Q: What chemical problem does this site pose? The target is a DUF6086 family protein from Actinomycetes, and the binder is a nanobody of 116 residues, each numbered sequentially along its own chain rather than by an antibody scheme.
Target sequence: MSQYYEMDGETLWNPATGVSRLFLRQVADFEAELGLPSGIGPMTGDESELDAVAFGAFVKALSAWYQGLHHPVLRALSEGFVVAVLALADRAGTAWGEDVSDPQLRERVPELLRSMAR
Starting binder sequence: QVQLVESGGGLVQPRGSLRLSCAASGFTFPIVLMSWYRQAPGKEREMVSTIFFKNDLTNYSDSVKGRFTISRDNAKNTVYLHMNSLKPEDTAVYYCNALTEGIDPWGQGTQVTVSS

A model of the two together, with the target as the first chain:
């Protein structure tokens, strides 16, 4: 079983349901941490609609938050989610390059995109 | 009407200092963070520094760490960028950005020129 992440009529990501459920739990955690809605909507008929404006704000806030972290364990616990969000941003055409200077993030985004089904 | 107004730019000698200000007004939702970005001629705009309003977490690009400090004044809804040890490579238009629910406004920018 799989679910769909969509924006403006285009499928961005079609993960297996287990992957999707874990991702959405992390989305909720980071919405709380950042104090912002993510723009990643709830599943309705196995589809999540992304709001371009809210998602863009979330990408910017998450990027700034992650790059301000100094605690190595906290960076390790959050990096995978941050890379996944940036990969979604890349597919959505959401600008993220001016917000991310970290070379490890820039390297990992294209790597993860190769594993993200559409 | 949402407004971000930058001020404090100008011409300065190398190793000099400047303080940029960004005054925010007209916001209906709480500001989550405010940032300074800069764009030098022929280059892409880049983040310089960010401050989160919830916990004052700050973030700096590697190129400005140790030289620039971001701070805010809650009473005036104003964010500052204290720039020290300025270099010619810091020459750019500096933009203020605020992030809040539903909108992502930008200031008009203020020019900083560090003479070579």
């Amino acid at each position: 079983m799989s679910q769909y992440y969509e924006m403006d009529g285009e499928t961005l990501w079609n993960p297996a349901t287990g992957v999707s459920r874990l991702f959405l739990r992390q989305v909720a955690d980071f919405e709380a941490e950042l104090g912002l809605p993510s723009g990643i909507g709830p599943m309705t008929g196995d589809e999540s609609e992304l709001d371009a404006v809210a998602f863009g704000a979330f990408v910017k806030a998450l990027s700034a938050w992650y790059q301000g972290l100094h605690h190595p364990v906290l960076r390790a616990l959050s990096e995978g989610f941050v890379v996944a969000v940036l990969a979604l941003a890349d597919r959505a055409g959401t600008a993220w390059g001016e917000d991310v200077s970290d070379p490890q993030l820039r390297e990992r985004v294209p790597e993860l995109l190769r594993s993200m089904a559409r | 009407q949402v407004q971000l107004v930058e001020s404090g730019g100008g011409l300065v000698q190398p190793r000099g200092s400047l303080r940029l200000s960004c005054a925010a007004s007209g916001f209906t939702f709480p500001i989550v963070l405010m940032s300074w970005y800069r764009q030098a001629p022929g280059k892409e705009r880049e983040m310089v520094s960010t401050i989160f309003f919830k916990n004052d977490l700050t973030n700096y690009s590697d190129s400005v760490k140790g030289r620039f400090t971001i701070s805010r004044d809650n009473a005036k809804n104003t964010v500052y960028l204290h720039m020290n040890s300025l270099k010619p490579e810091d020459t750019a238009v500096y933009y203020c950005n605020a992030l809040t629910e539903g909108i992502d406004p930008w200031g008009q920018g203020t020019q900083v020129t560090v003479s070579s």

A: The site mixes greasy and charged surface. Leu36, Val53, Ala54, Ala57, Ala61, Ala64 and Trp65 of the target offer shallow apolar ground, mostly small side chains on helices. Around them lie the target's acids Glu33, Glu98 and Asp99, and one base, Lys60. A binder has to cover the apolar part closely while placing its own charges sensibly. In the starting model, the binder's Leu33, Phe52, Leu57 and Leu99 cover apolar ground, Arg45 pairs with the target's Glu98, and Asp104 pairs with its Lys60. Both the structures and the verdicts on binding given here are computed; none has been measured.

Q: Start with CDR3, where Glu101 lies against the target's Pro37 and Asp104 forms a salt bridge with its Lys60. What's the likely effect of Glu101Arg + Asp104Gly?

A: Likely a gain in binding, so this pair becomes the parent. Arg101 only grazes the target's Ala54 and Ala57, and Gly104 makes no lasting contact, so the salt bridge is gone. The binder's Tyr37 now hydrogen-bonds to Lys60 instead. Removing two negative charges may ease repulsion from an acid-rich target, though the pair can't say which substitution matters more.

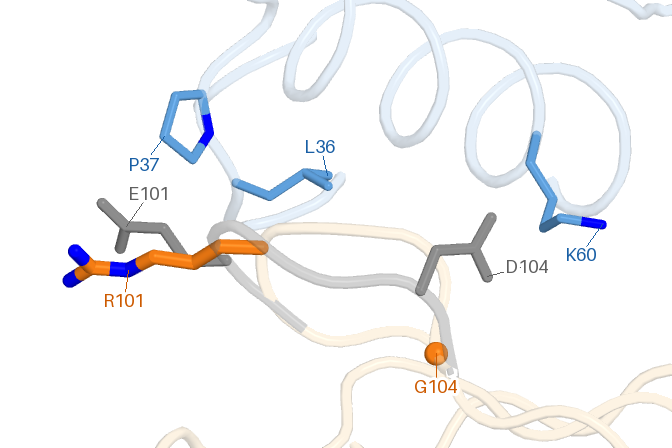
Glu101Arg + Asp104Gly beside the target's Leu36, Pro37 and Lys60, with the old side chains gray, the new ones orange and the target's residues blue. Here and below, any dashes link polar atoms that lie close in one sampled model; some don't hold up in repeat predictions, and the text doesn't count them.

Q: On that parent, Leu57 in CDR2 touches the target's Gly68, and Leu99 in CDR3 touches its Ala57 and Lys60. Would you please tell me where the Leu57Trp + Leu99Met variant stands relative to the parent in terms of binding the target?

A: Far behind the parent, by prediction, so the parent stays. Trp57 still rests on Gly68, and Met99 keeps Ala57 and Lys60 while adding Ala61. The binder's Ile103 loses its contacts with the target's Gly56 and Ala57, but that seems a small change beside so large a predicted drop. The contacts don't really explain it, and the two substitutions aren't separated.

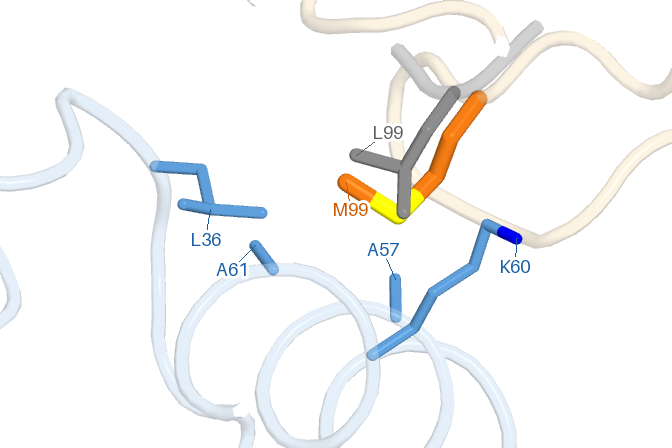
Leu99Met, with the target's Leu36, Ala57, Lys60 and Ala61.

Q: Say whether Leu99Ile + Gly104Tyr raises predicted binding. Both are in CDR3, and Gly104 has no lasting contact with the target.

A: It does, and the pair is carried forward. Ile99 keeps the target's Ala57 and Lys60 and adds Leu36. Tyr104 now lies against the target's Val53 and Ala57. A plausible reason is that an aromatic ring covers apolar surface that glycine, with no side chain, left open. How much Ile99 contributes can't be told from this pair.

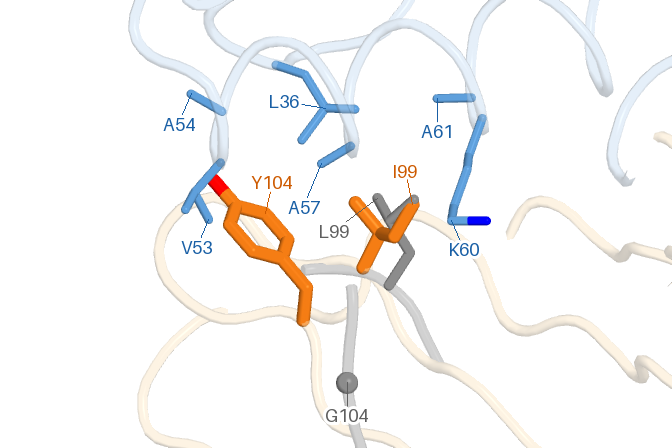
Leu99Ile + Gly104Tyr among the target's Leu36, Val53, Ala54, Ala57, Lys60 and Ala61.

Q: Please excuse the basic question, but what does Ile99Met do to affinity for the target? Ile99 now sits against the target's Leu36, Ala57 and Lys60.

A: It is predicted to reduce it by a large margin, so the parent keeps Ile99. Met99 reaches the same three target residues, and the only recorded loss is Tyr37's hydrogen bond to the target's Lys60. Methionine is more flexible than the branched isoleucine, so it may hold this surface less firmly. As a single substitution, the trial does tie the predicted loss to position 99.

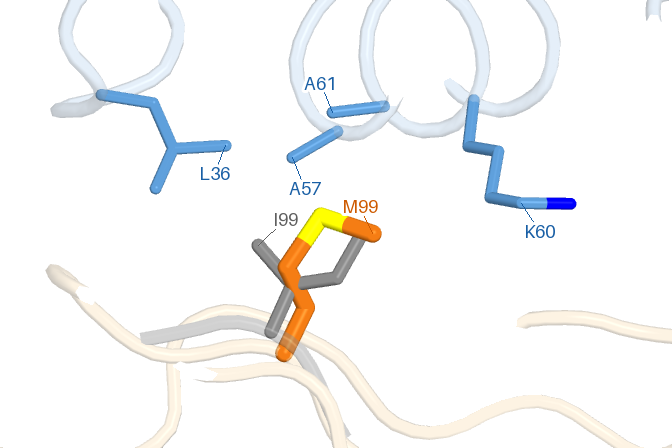
Ile99Met near the target's Leu36, Ala57, Lys60 and Ala61.

Q: Gly102, also in CDR3, has no lasting contact with the target. What's the likely effect of Gly102Lys?

A: Likely a gain in binding, and Lys102 joins the parent. The contacts don't explain it, since Lys102 has no lasting contact either. One tentative reading is that its positive charge is drawn, at longer range, to a target rich in acids.

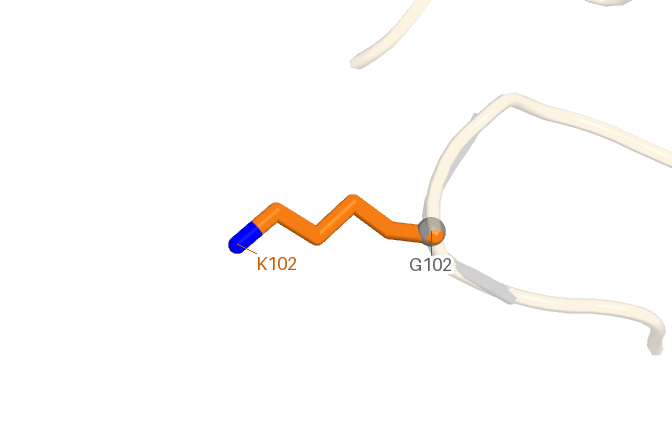
Gly102Lys, with no target residue close enough to be drawn.

Q: Turn to CDR2, where Asn59 touches the target's Ala64, Gln67 and Gly68. Would you please tell me where the Asn59Gly variant stands relative to the parent in terms of binding the target?

A: Behind the parent, by prediction, and it is not kept. Gly59 has only a slight contact with Gly68, and the whole binder shifts in the model. In that new position, Tyr37 loses its hydrogen bonds to the target's Lys60 and Asp99 and its contact with Glu98. A few new contacts appear elsewhere, apparently without making up the difference. Glycine has no side chain to replace what Asn59 supplied, which may be why the placement drifts.

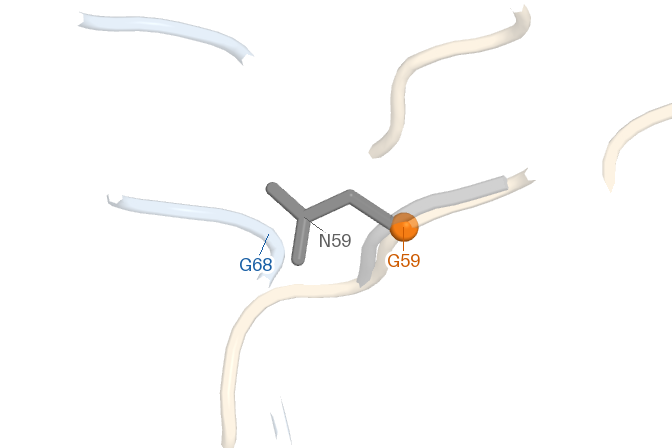
Asn59Gly, the old binder laid onto the new pose, with the target's Gly68.

Q: Say whether Asn59Asp + Thr100Gln raises predicted binding. Thr100, in CDR3, only brushes the target's Leu36.

A: It doesn't; it lowers it, and by a lot. The parent is unchanged. The model can't place this variant reliably, so its new contacts can't be read. Aspartate is close to asparagine in size but carries a negative charge, and none of Asn59's neighbors on the target is positive to balance it. That may contribute, but Thr100Gln changed too, so the loss can't be assigned.

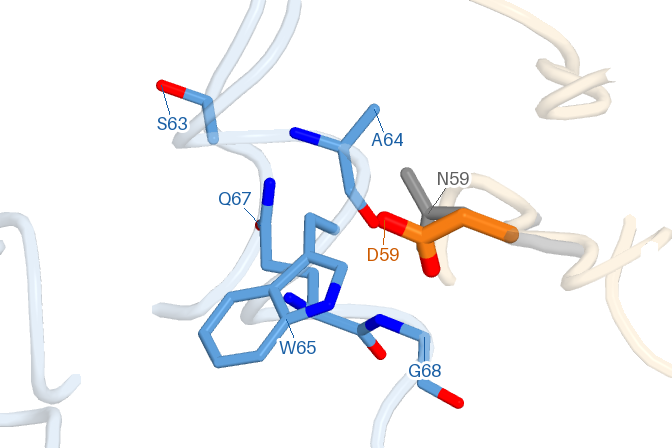
Asn59Asp, the variant laid onto the earlier design's pose, with the target's Ser63, Ala64, Trp65, Gln67 and Gly68.

Q: Please excuse the basic question, but what does Asn97Asp + Ile99Trp do to affinity for the target? Asn97 is at the start of CDR3, without a lasting target contact.

A: It is predicted to reduce it strongly, so the parent stands. Again the model gives no dependable placement, and there are no new contacts to interpret. Tryptophan is much bulkier than isoleucine and may not fit where Ile99 meets Leu36, Ala57 and Lys60 of the target. The added charge at 97 could matter as well; the trial doesn't separate them.

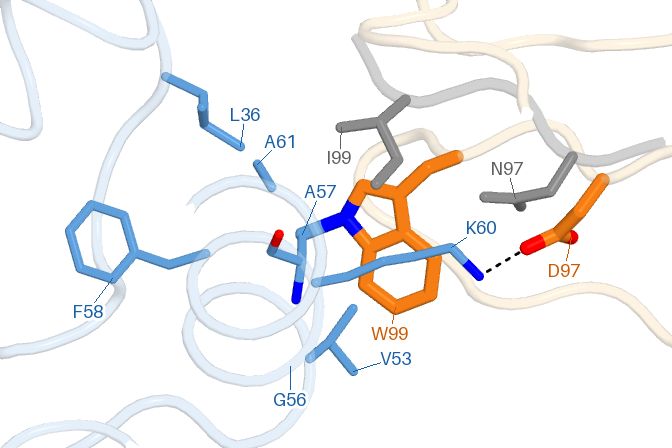
Asn97Asp + Ile99Trp, with the target's Leu36, Val53, Gly56, Ala57, Phe58, Lys60 and Ala61.

Q: What's the likely effect of Asn97Gln + Ile99Leu, a milder change at the same two positions?

A: Likely a large loss in binding, and the parent remains. Leu99 touches the same target residues as Ile99, while Gln97 gains a contact with the target's Lys60. Tyr37, however, loses its hydrogen bond to Lys60 and its packing against Asp99. Crowding around Lys60 by the longer Gln97 is one possible cause, but the shared trial leaves it open.

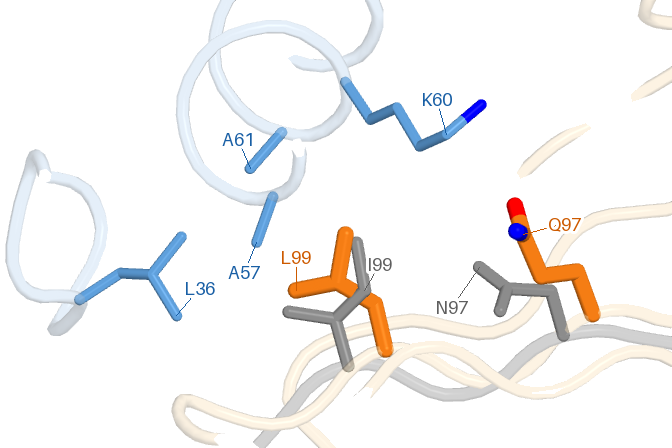
Asn97Gln + Ile99Leu around the target's Leu36, Ala57, Lys60 and Ala61.

Q: In CDR2, Phe52 lies against the target's Ala61, Ala64 and Trp65. Would you please tell me where the Phe52Asp + Asn59Asp variant stands relative to the parent in terms of binding the target?

A: Far behind the parent, by prediction, and it is dropped. The model finds no trustworthy placement. Phe52 is an apolar ring on apolar ground, and a charged aspartate is a poor chemical match there. Asn59Asp came along too, so the blame can't be divided.

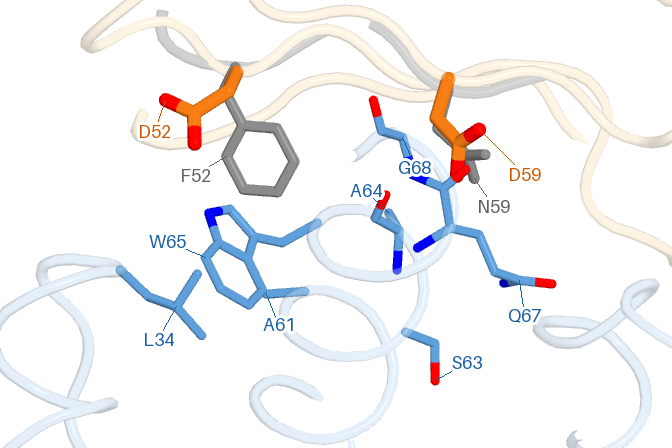
Phe52Asp + Asn59Asp, the variant laid onto the earlier design's pose, with the target's Leu34, Ala61, Ser63, Ala64, Trp65, Gln67 and Gly68.

Q: Say whether Ile99Leu + Tyr104Phe raises predicted binding. Tyr104 rests on the target's Val53 and Ala57.

A: It doesn't; it lowers it greatly, and the parent holds. Leu99 keeps all three of Ile99's contacts, and Phe104 keeps Tyr104's while adding the target's Gly56. Asn59 gains a hydrogen bond to the backbone of Ala64 but loses its packing there. Nothing in these contacts accounts for a drop of this size, and neither substitution can be singled out.

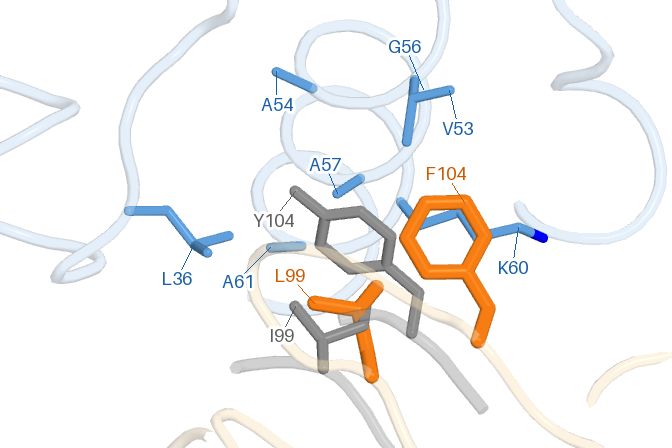
Ile99Leu + Tyr104Phe, with the target's Leu36, Val53, Ala54, Gly56, Ala57, Lys60 and Ala61.

Q: Please excuse the basic question, but what does Phe52Val do to affinity for the target?

A: It is predicted to reduce it, so Phe52 stays in the parent. Val52 still meets the target's Ala64 and Trp65 but no longer reaches Ala61. The framework also loses ground, including a backbone hydrogen bond between Met47 and the target's Glu98. Valine is apolar but smaller than phenylalanine, so it probably covers too little of this surface.

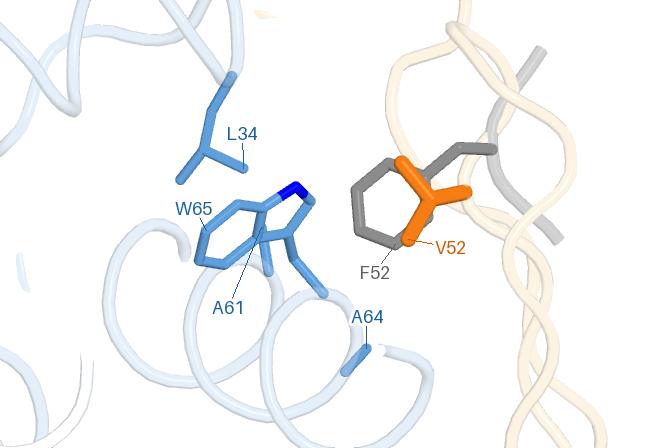
Phe52Val facing the target's Leu34, Ala61, Ala64 and Trp65.

Q: Back in CDR3, Arg101 now lies against the target's Pro37. What's the likely effect of Arg101Glu + Tyr104Asp?

A: Likely a large loss in binding, and the parent is kept. Glu101 still touches Pro37, but Asp104 loses Tyr104's contacts with the target's Val53 and Ala57. The substitutions also replace a positive charge and an aromatic ring with two negative charges, which probably suits an acid-rich target poorly. The trial doesn't show which matters more.

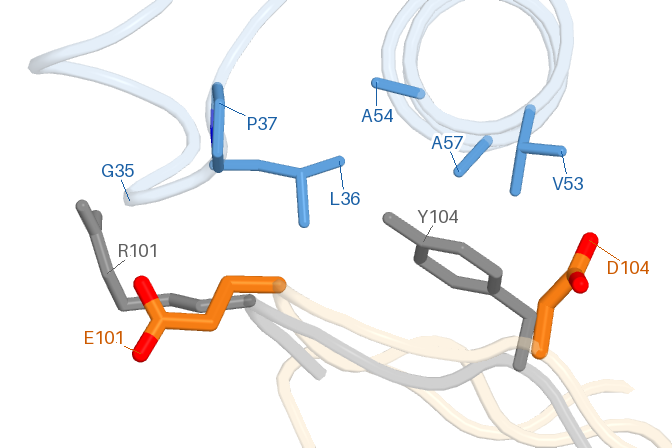
Arg101Glu + Tyr104Asp, with the target's Gly35, Leu36, Pro37, Val53, Ala54 and Ala57.

Q: Leu33 in CDR1 meets the target's Ala61, and Leu57 meets its Trp65 and Gly68. Would you please tell me where the Leu33Val + Leu57Trp variant stands relative to the parent in terms of binding the target?

A: Far behind the parent, by prediction, so neither substitution is adopted. Trp57 keeps both contacts and adds the target's Leu69, while the shorter Val33 has only a faint touch on Ala61. Elsewhere, Lys54 loses its hydrogen bond to the backbone of the target's Glu33, and Ile99 loses Ala57. The bulk of Trp57 may disturb its surroundings, but the pair doesn't isolate it.

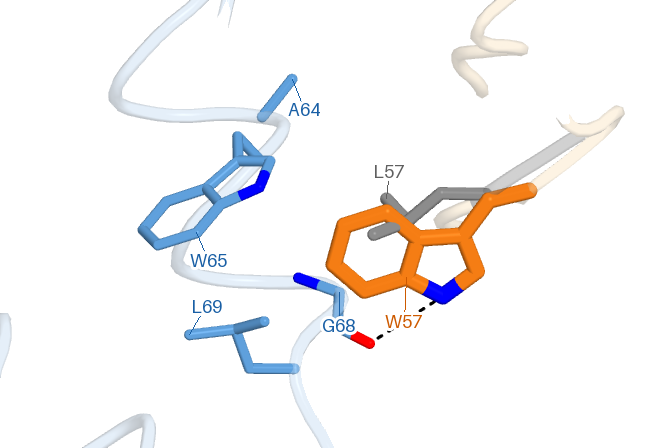
Leu57Trp, with the target's Ala64, Trp65, Gly68 and Leu69.

Q: Say whether Thr58Ile raises predicted binding. Thr58, in CDR2, only grazes the target's Gly68.

A: It doesn't; predicted binding is flat, and the parent is retained. Ile58 grazes Gly68 just as Thr58 did, and the one recorded gain is a contact between Tyr104 and the target's Ala54. A side chain with so little contact probably has little to lose or gain.

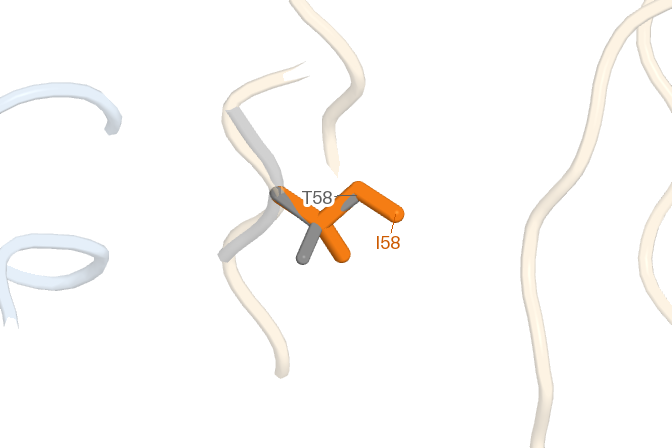
Thr58Ile, with no target residue close enough to be drawn.

Q: Please excuse the basic question, but what does Asn59Val + Thr100Val do to affinity for the target?

A: It is predicted to reduce it, and the parent stays. Val59 keeps the target's Gln67 and Gly68 but loses Ala64, and Val100 loses Thr100's slight touch on Leu36. Phe52 also gives up Ala61. Valine can't form the polar interactions open to asparagine, which may count beside Gln67, but Thr100Val leaves the cause shared.

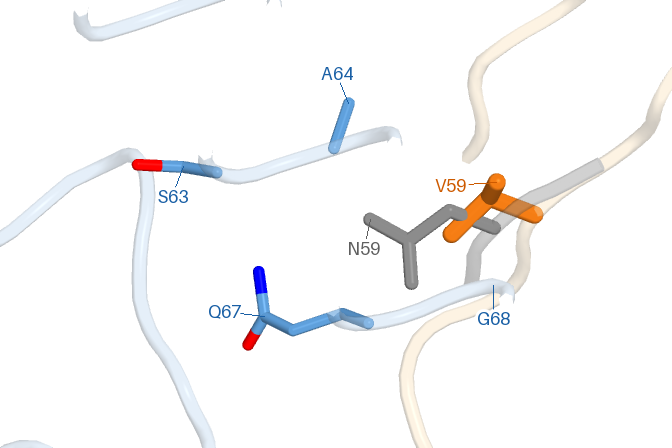
Asn59Val, with the target's Ser63, Ala64, Gln67 and Gly68.

Q: What's the likely effect of Thr58Gly + Tyr104Leu?

A: Likely a large loss in binding, so the parent is unchanged. Leu104 has no lasting contact where Tyr104 met the target's Val53 and Ala57, and Gly58 has none either. Phe52 loses Ala61, and Leu57 loses Trp65. Leucine lacks tyrosine's broad ring and may not reach the same surface, though Thr58Gly could also contribute.

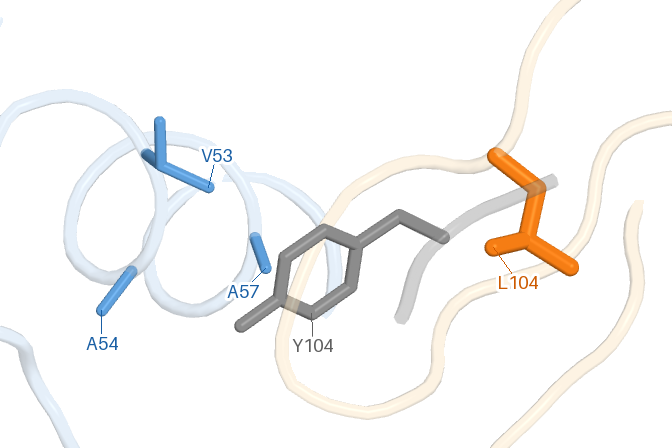
Tyr104Leu, with the target's Val53, Ala54 and Ala57.

Q: Which design stands best at the end, and how does it compare with the start?

A: The parent that gained Gly102Lys is still the best. It differs from the start by Leu99Ile, Glu101Arg, Gly102Lys and Asp104Tyr, the last reached by way of glycine. It is predicted to bind far better than the starting design, and its modelled interface is confident, though whether it binds in reality is unknown.
Final binder sequence: QVQLVESGGGLVQPRGSLRLSCAASGFTFPIVLMSWYRQAPGKEREMVSTIFFKNDLTNYSDSVKGRFTISRDNAKNTVYLHMNSLKPEDTAVYYCNAITRKIYPWGQGTQVTVSS

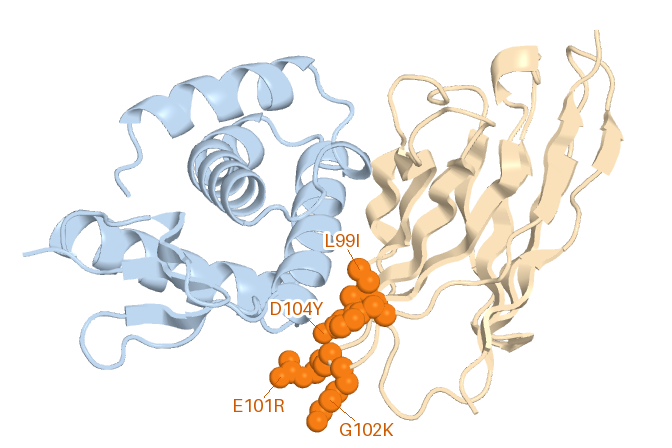
The whole final complex, target pale blue and binder pale orange, with the side chains that differ from the start as orange spheres.

Q: So what does this target want from a binder?

A: The predictions favor a snug apolar center with well-placed charge around it. At 99, they favor isoleucine, which meets the target's Leu36, Ala57 and Lys60. Methionine alone costs a lot there, while leucine and tryptophan did badly only alongside other substitutions. At 52, a large aromatic suits Ala61, Ala64 and Trp65: valine alone is worse, and aspartate failed in a pair.

At 104, tyrosine over Val53 and Ala57 is the best choice seen. Phenylalanine, leucine and aspartate all came with large predicted losses, each in company. At 59, asparagine is favored beside Ala64, Gln67 and Gly68. Glycine alone is worse, and valine and aspartate fared poorly in pairs.

For charge, the predictions favor lysine at 102, even without a contact to explain it, and arginine over glutamate at 101, though 101 never changed alone. In the framework, Arg45 pairs with the target's Glu98, and Tyr37 hydrogen-bonds to Lys60 and Asp99. Neither was varied, but several weaker variants lost some of Tyr37's contacts, so it seems worth protecting.

Leu33 and Leu57 are best left as they are, since their replacements appeared only in losing pairs. Position 58 accepts isoleucine without gain. What to avoid is added negative charge in CDR3 or against the apolar surface, and extra bulk where the fit is already close. Keeping the same contacts is no guarantee either: Ile99Met kept all of its own and was still predicted to be far worse.